Mutating a minibinder against a DksA C4-type domain-containing protein

The starting design is a 75-residue minibinder that lays a helix and three strands against a largely helical face of its target, a DksA C4-type domain-containing protein from Chloroflexota. All structures and outcomes here are computed from models of the interface, not measured.

Target sequence: MGRWLSAEQVRAVAAVMRLFVEDDLANGVSPTRGLWCDACERVRPAPGFIRYEQRQVCNACATEYEIQRARGLVRSIKEYLTAIRARRNAERP

Starting design: SVDRAVRVFLEIFPGVKPSELRVRELSDDTVEVSAGDKRARLRFGPGDTPAALRVGNVLIQKSRNRVSVYVFDPQ

Modelled complex:
């Protein structure tokens, strides 16, 4: 069963996730370096990438995942990735 | 730091004017920022790195490669 989060609480999660971008930039990760995102299946800027087990996801996708997990909509990164791939496949002509 | 805590607060609560801010340094590593009924508490680790953020019944903990979000039941 899902949990309700206020808009401010959702923004709080997003704000903390942005700190990974700031941390990577401060540690010398180049914003022009690209990494493959296992969620959106594209090359994305490397700062703020999060590794979940054997998966890597860009900061935007990791943020969405953490919000959905906080709401109780998904329980794991694997469940999140399964759901978004199913949605993408259903939207293909 | 207080400056960083205020920047994070304003991301969470856009539209709050700087003149409405109240800042309390609860300890060496913890800052509370508020404006009216809006409130956030940040704890900092070494090097002024945010380590925890509390907003209402949500607690977010951050380390260098991990985040944990806890949602407490309303009472």
């Amino acid at each position: 069963m899902g949990r309700w989060l206020s808009a401010e609480q959702v923004r709080a999660v997003a704000a903390v996730m942005r700190l990974f971008v700031e941390d990577d930039l401060a540690n010398g990760v180049s914003p022009t370096r690209g990494l493959w995102c296992d969620a959106c299946e594209r090359v994305r800027p490397a700062p703020g990438f999060i590794r979940y087990e054997q998966r890597q996801v860009c900061n935007a996708c990791a943020t969405e995942y953490e919000i959905q997990r906080a709401r109780g909509l998904v329980r794991s990164i694997k469940e999140y990735l399964t759901a978004i791939r199913a949605r993408r496949n259903a939207e293909r002509p | 730091s207080v400056d960083r805590a205020v920047r994070v607060f304003l991301e969470i609560f856009p539209g709050v004017k700087p003149s409405e801010l109240r800042v309390r340094e609860l300890s060496d590593d913890t800052v509370e920022v508020s404006a009216g009924d809006k409130r956030a508490r940040l704890r900092f680790g070494p090097g002024d790195t945010p380590a925890a953020l509390r907003v209402g019944n949500v607690l977010i903990q951050k380390s260098r490669n991990r985040v944990s979000v806890y949602v407490f039941d309303p009472q």

The binder's strands cover a nonpolar stretch of the target that includes Ala12, Val13, Val16, Leu19 and Phe20, while its helix forms salt bridges with target Arg18 and Glu22. Each trial is compared with the parent sequence, the best design so far, and its mutations are carried forward only if they improve on it.

1. Q: Binder Gly47, in a loop, has no lasting contact, and Pro50, on a strand, rests on target Leu19. What do G47D and P50L do? A: Together they are predicted to be helpful, and both enter the parent sequence. Leu50 reaches target Val16 as well as Leu19, and binder Asn65 gains a backbone hydrogen bond with target Arg51. Asp47 makes no stable contact, so better nonpolar coverage by leucine is the likelier cause, though neither mutation is tested alone.

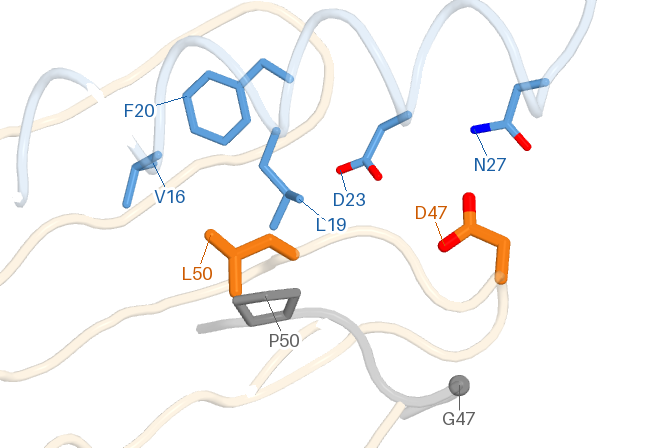
P50L and G47D near target Val16, Leu19 and Asp23, with old side chains gray, new ones orange and target residues blue. Each close-up shows one of several predicted models, with close polar atoms joined by dashes; the text follows the consensus of the predictions, so the two can differ.

2. Q: Binder Lys62, on a strand, now lies against target Phe20. How does K62R fare? A: This mutation is predicted to be helpful and is kept. Arg62 stays on Phe20, hydrogen-bonds to its backbone and forms a salt bridge with target Asp24. Arginine's longer reach and broad charged tip probably suit this border between nonpolar and acidic surface.

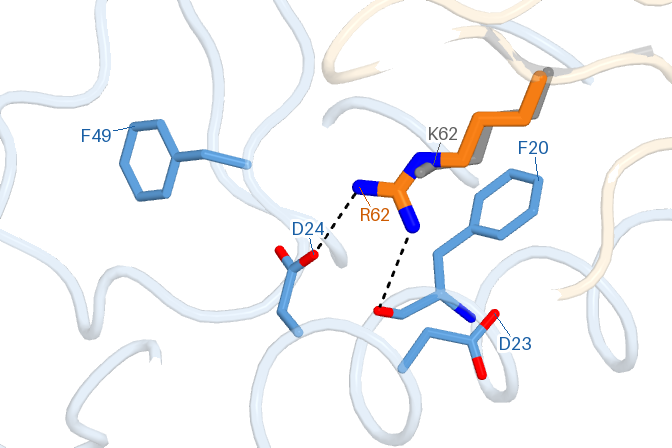
K62R with target Phe20, Asp23 and Asp24.

3. Q: Binder Val67 sits among target Phe20, Ile50, Tyr52 and Glu66, and binder Asp73 pairs with target Arg3. What follows from V67A with D73P? A: The pair is predicted to be harmful. Ala67 keeps only Phe20 and Ile50, and Pro73 loses the salt bridge. An underfilled pocket, the missing charge or both could be responsible.

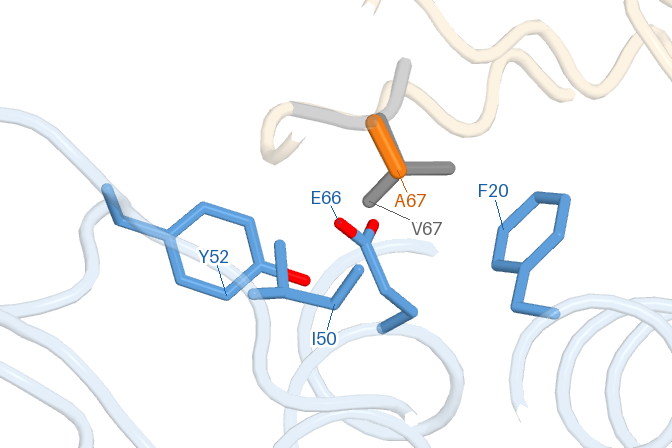
V67A with target Phe20, Ile50, Tyr52 and Glu66.

4. Q: On the binder's helix, Glu11 touches target Ala15 and forms a salt bridge with Arg18, while binder Pro14 leans on target Arg11. What about E11A with P14Q? A: The prediction is that they are harmful. Ala11 only grazes the target, whereas Gln14 still meets Arg11. That points to the lost salt bridge, without ruling out a cost from replacing the loop proline.

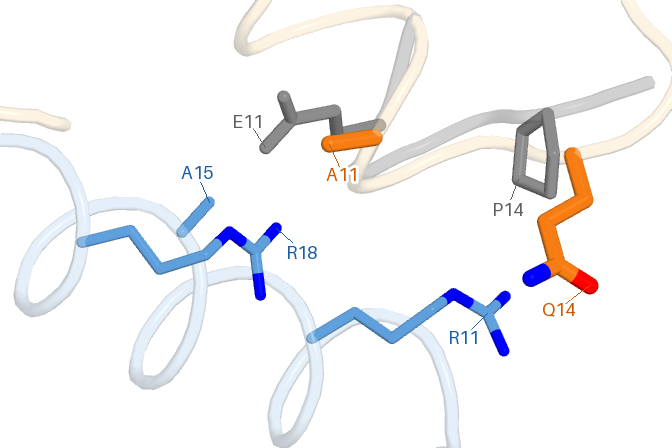
E11A and P14Q with target Arg11, Ala15 and Arg18.

5. Q: Binder Lys17 lies in a loop with no consistent target contact. Does K17R matter? A: It is predicted to be harmless, with no real gain, so Lys17 stays. Arg17 is also clear of the target, and the charge is unchanged.

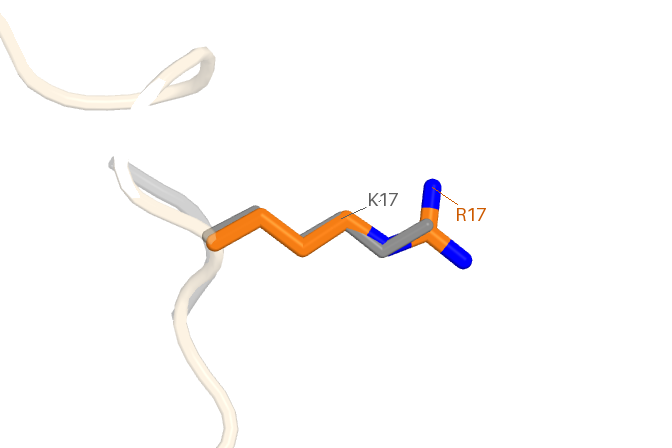
K17R, with no target residue near enough to draw.

6. Q: Binder Arg62 engages target Phe20 and Asp24. What happens with R62I? A: Isoleucine here is predicted to be harmful. It touches target Val16 and Phe20 but can form neither the salt bridge nor the side-chain hydrogen bond. Nonpolar packing apparently cannot replace those polar links.

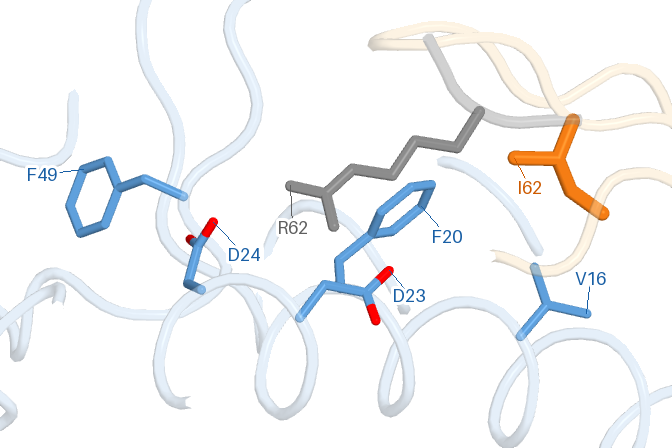
R62I with target Val16, Phe20, Asp23 and Asp24.

7. Q: Binder Glu11 meets target Ala15 and Arg18. How does E11I compare? A: It is predicted to be very harmful. The binder can no longer be placed reliably, so there are no new contacts to interpret. Plausibly, a branched nonpolar residue suits neither the binder's helix nor the charged target surface nearby.

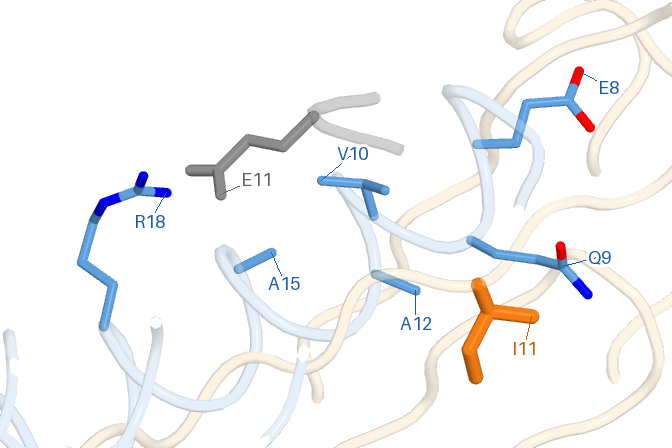
E11I overlaid on the parent's pose, with target Ala12, Ala15 and Arg18.

8. Q: Binder Glu11 pairs with target Arg18, and binder Val67 occupies the pocket by target Phe20 and Tyr52. What do E11K and V67I do? A: This combination is predicted to be harmless, but brings no gain and is not kept. Lys11 finds a new partner in target Glu22, which binder Arg7 gives up. Ile67 touches target Met17, Phe20 and Glu66, and its backbone bonds to target Arg69. Position 11 may accept either charge given a partner, although the mutations could be offsetting each other.

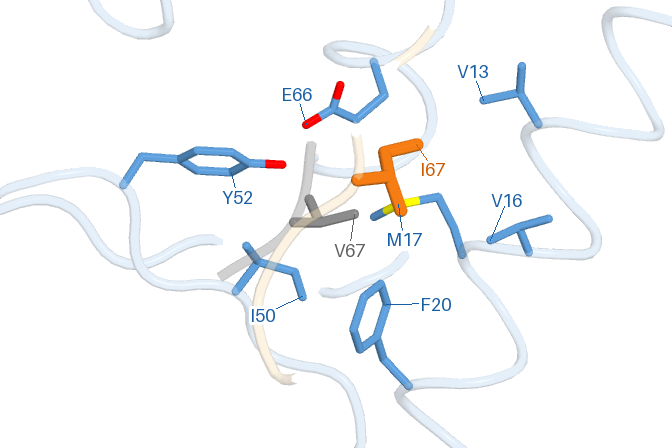
V67I with target Met17, Phe20, Tyr52 and Glu66.

9. Q: On neighboring binder strands, Leu53 touches target Val16, and Ile60 covers target Val13 and Val16. What is the effect of L53M with I60T? A: The two are predicted to be very harmful. Met53 adds target Ala12, while Thr60 trades Val13 for Phe20. A smaller, polar residue in the nonpolar center is a likely problem, but methionine may share the blame.

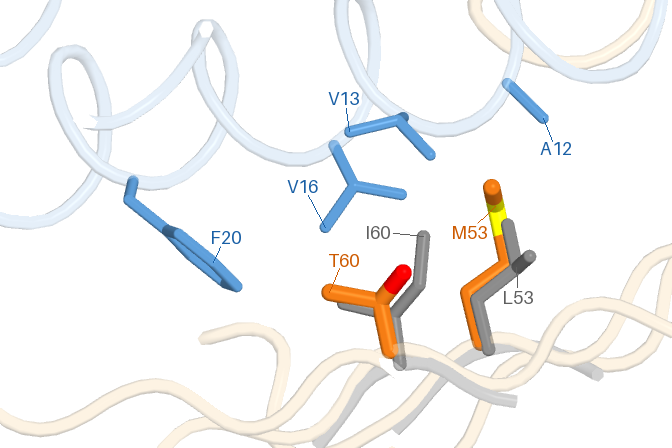
I60T and L53M with target Ala12, Val13, Val16 and Phe20.

10. Q: Binder Leu50 covers target Val16 and Leu19 and makes a backbone hydrogen bond with Asp23, while binder Arg62 pairs with target Asp24. What about L50P with R62P? A: These prolines are predicted to be severely harmful. The binder shifts, Pro50 retains only Leu19, and Pro62 touches Val16 and Phe20 without the salt bridge. Proline also lacks a backbone NH, so it may disturb both strands.

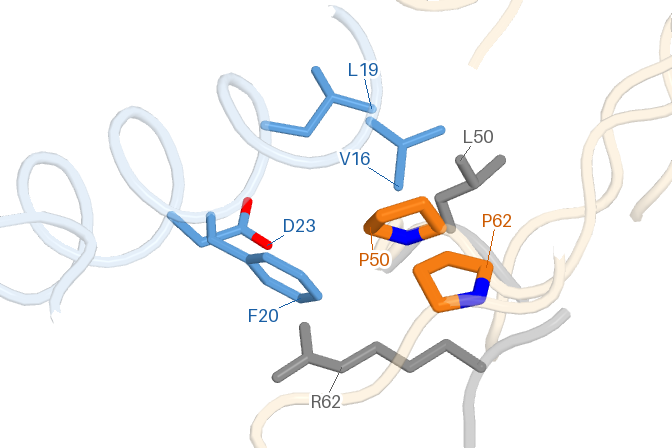
R62P and L50P with target Val16, Leu19, Phe20 and Asp23, the old binder overlaid on the new pose.

11. Q: Binder Asn65, in a loop, is hydrogen-bonded to target Arg51, backbone to backbone. How does N65L fare? A: The mutation is predicted to be very harmful. Leu65 keeps that bond, so the contacts do not explain the result. Asparagine may favor a turn shape that leucine adopts less easily.

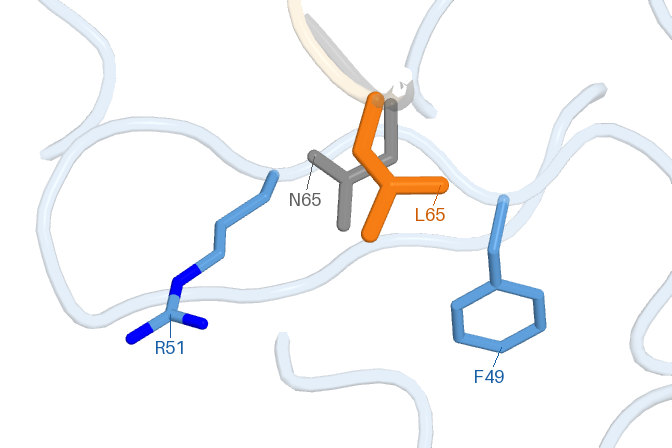
N65L with target Phe49 and Arg51.

12. Q: Binder Ile60 rests on target Val13 and Val16. What does I60M do? A: Methionine is predicted to be harmful. It touches the same residues, although binder Glu11 slips off target Ala15. The contacts reveal little, but isoleucine's stiffer, branched shape may fit the strand and this surface better.

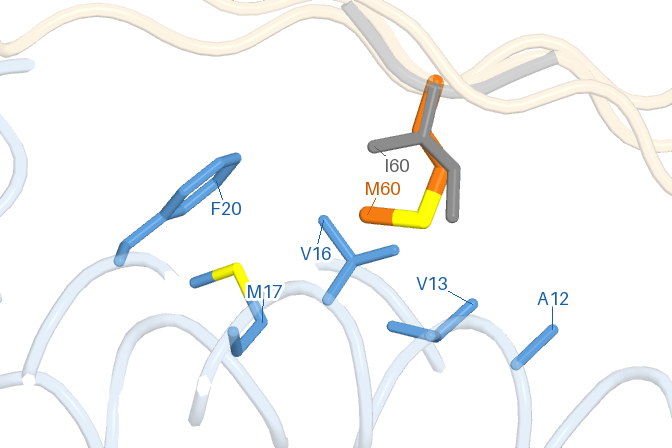
I60M with target Val13, Val16 and Phe20.

13. Q: Binder Val69, on a strand, lies against target Glu66 and makes a backbone hydrogen bond with target Arg69. What comes of V69A? A: The change is predicted to be strongly harmful. Ala69 keeps the hydrogen bond but leaves Glu66, and binder Asn65 loses its link to target Arg51. Valine's bulk probably helps seat this whole edge of the binder.

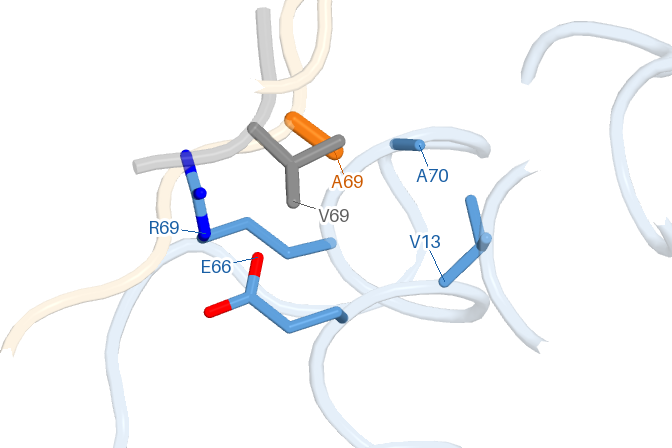
V69A with target Val13, Glu66, Arg69 and Ala70.

14. Q: Binder Leu50 contacts target Val16, Leu19 and Asp23. How about L50R? A: Arginine at this position is predicted to be harmful. It finds no stable contact, and binder Arg4 and Val8 also leave target Leu19. A charged side chain seems a poor cover for this nonpolar patch, despite the acidic residues nearby.

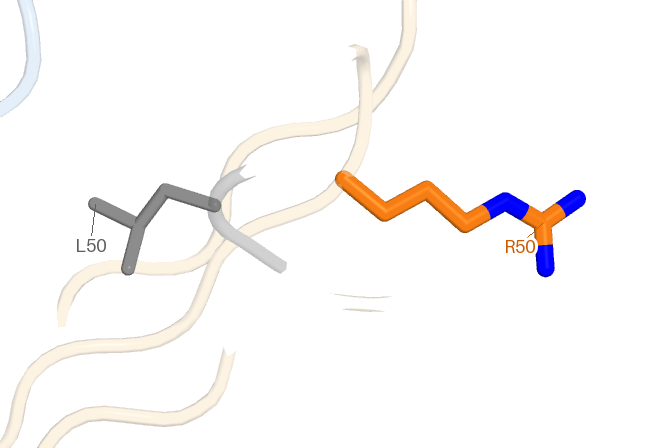
L50R, with the old binder overlaid on the new pose and no target residue near enough to draw.

15. Q: Binder Val67 contacts target Phe20, Ile50, Tyr52 and Glu66. What does V67F do? A: It is predicted to be very harmful. Phe67 swaps Ile50 and Tyr52 for target Val16 and Met17, and the backbone bond between binder Asn65 and target Arg51 disappears. The ring is probably too large to sit where valine does.

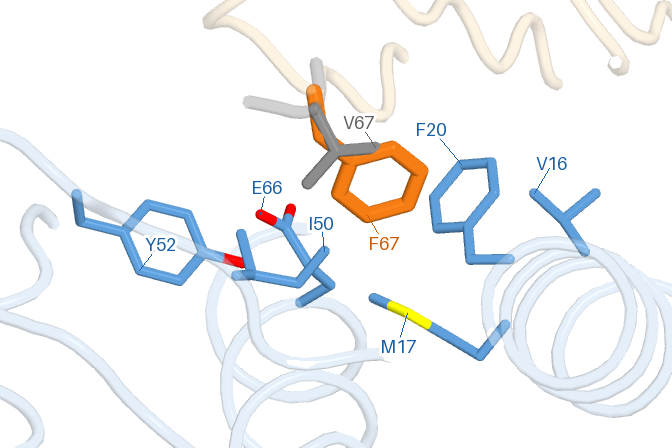
V67F with target Met17, Phe20, Ile50 and Tyr52.

16. Q: Binder Asn65 meets target Arg51 through the backbone. What happens with N65Y? A: Tyrosine is predicted to be very harmful. It keeps the bond and even adds packing against Arg51, so its contacts give no explanation. As with leucine, the cost may lie in the shape of the binder's loop.

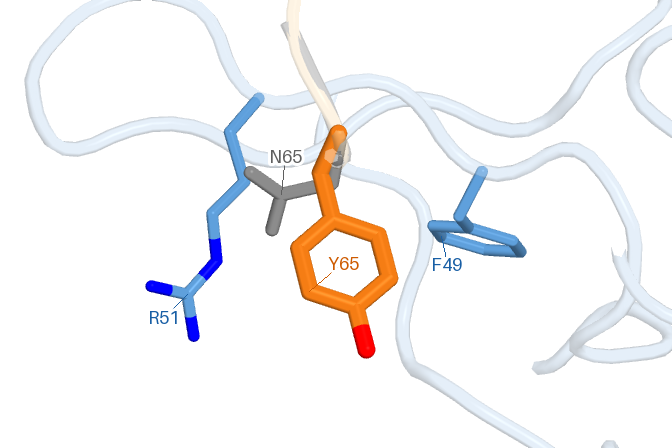
N65Y with target Phe49 and Arg51.

17. Q: Binder Asn57 hydrogen-bonds to target Gln9, and binder Val67 sits by target Ile50 and Tyr52. What do N57D and V67F do together? A: They are predicted to be severely harmful. Asp57 hardly reaches Gln9, Phe67 again leaves Ile50 and Tyr52, and binder Arg62 switches from target Asp24 to Asp23. V67F alone is enough for a large loss, so the role of N57D is unclear.

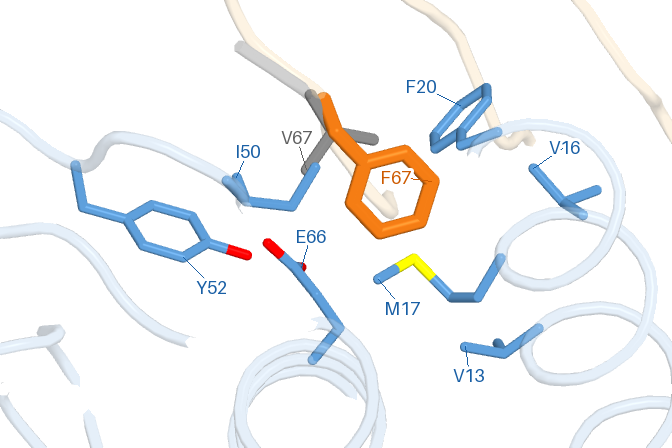
V67F with target Val16, Met17, Phe20 and Glu66.

18. Q: Binder Arg62 engages target Phe20 and Asp24, and binder Val71 touches target Arg3, Leu5 and Ala70. How do R62Q and V71I fare? A: The predicted effect is harmful. Gln62 keeps only its packing on Phe20, while Ile71 retains Leu5, Ala70 and a backbone bond to Arg3 but stops packing on that arginine. Losing the salt bridge is a likely cause, as with R62I, though V71I may contribute.

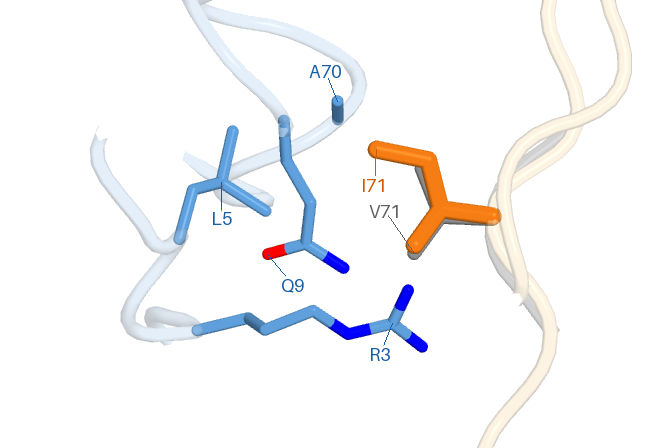
V71I with target Arg3, Leu5 and Ala70.

19. Q: Binder Val58, on a strand, touches target Gln9. What does V58L do? A: Leucine is predicted to be helpful and is kept. It holds Gln9 and extends to target Val13, probably covering more of the nonpolar stretch. Binder Arg62 loses its hydrogen bond to the backbone of target Phe20, suggesting that this bond is dispensable.

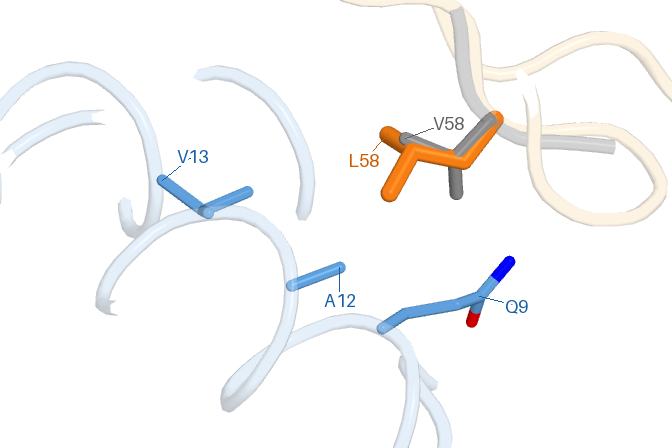
V58L with target Gln9, Ala12 and Val13.

The best design overall carries G47D, P50L, V58L and K62R. It is predicted to be far better than the starting design, and its interface is modelled with confidence.

Final design: SVDRAVRVFLEIFPGVKPSELRVRELSDDTVEVSAGDKRARLRFGPDDTLAALRVGNLLIQRSRNRVSVYVFDPQ

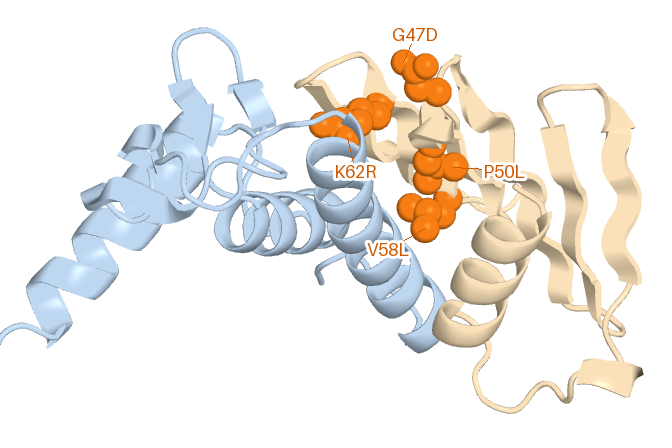
The final complex, with the target pale blue, the binder pale orange and side chains that differ from the start as orange spheres.

The predictions favor aliphatic binder side chains, closely matched in size, over target Val13, Val16, Leu19 and Phe20: leucine at 50 and 58, isoleucine at 60, and the original leucine at 53. They favor valine at binder 67, in the pocket by target Ile50 and Tyr52, where isoleucine may be tolerated, and valine at 69 against target Glu66.

Around this core, they favor charged residues with a partner in reach: binder Arg62 beside target Asp24, and binder Glu11 beside target Arg18, with lysine at 11 a possible alternative. They also favor keeping binder Asn65 in the loop that meets target Arg51.

The changes to avoid, by these predictions, are an aromatic ring at binder 67, alanine at 69, arginine at 50, methionine at 60, uncharged residues at 11 or 62, and bulky leucine or tyrosine at 65. Prolines in the contacting strands and threonine at 60 also look unfavorable, though they appear only in paired mutations.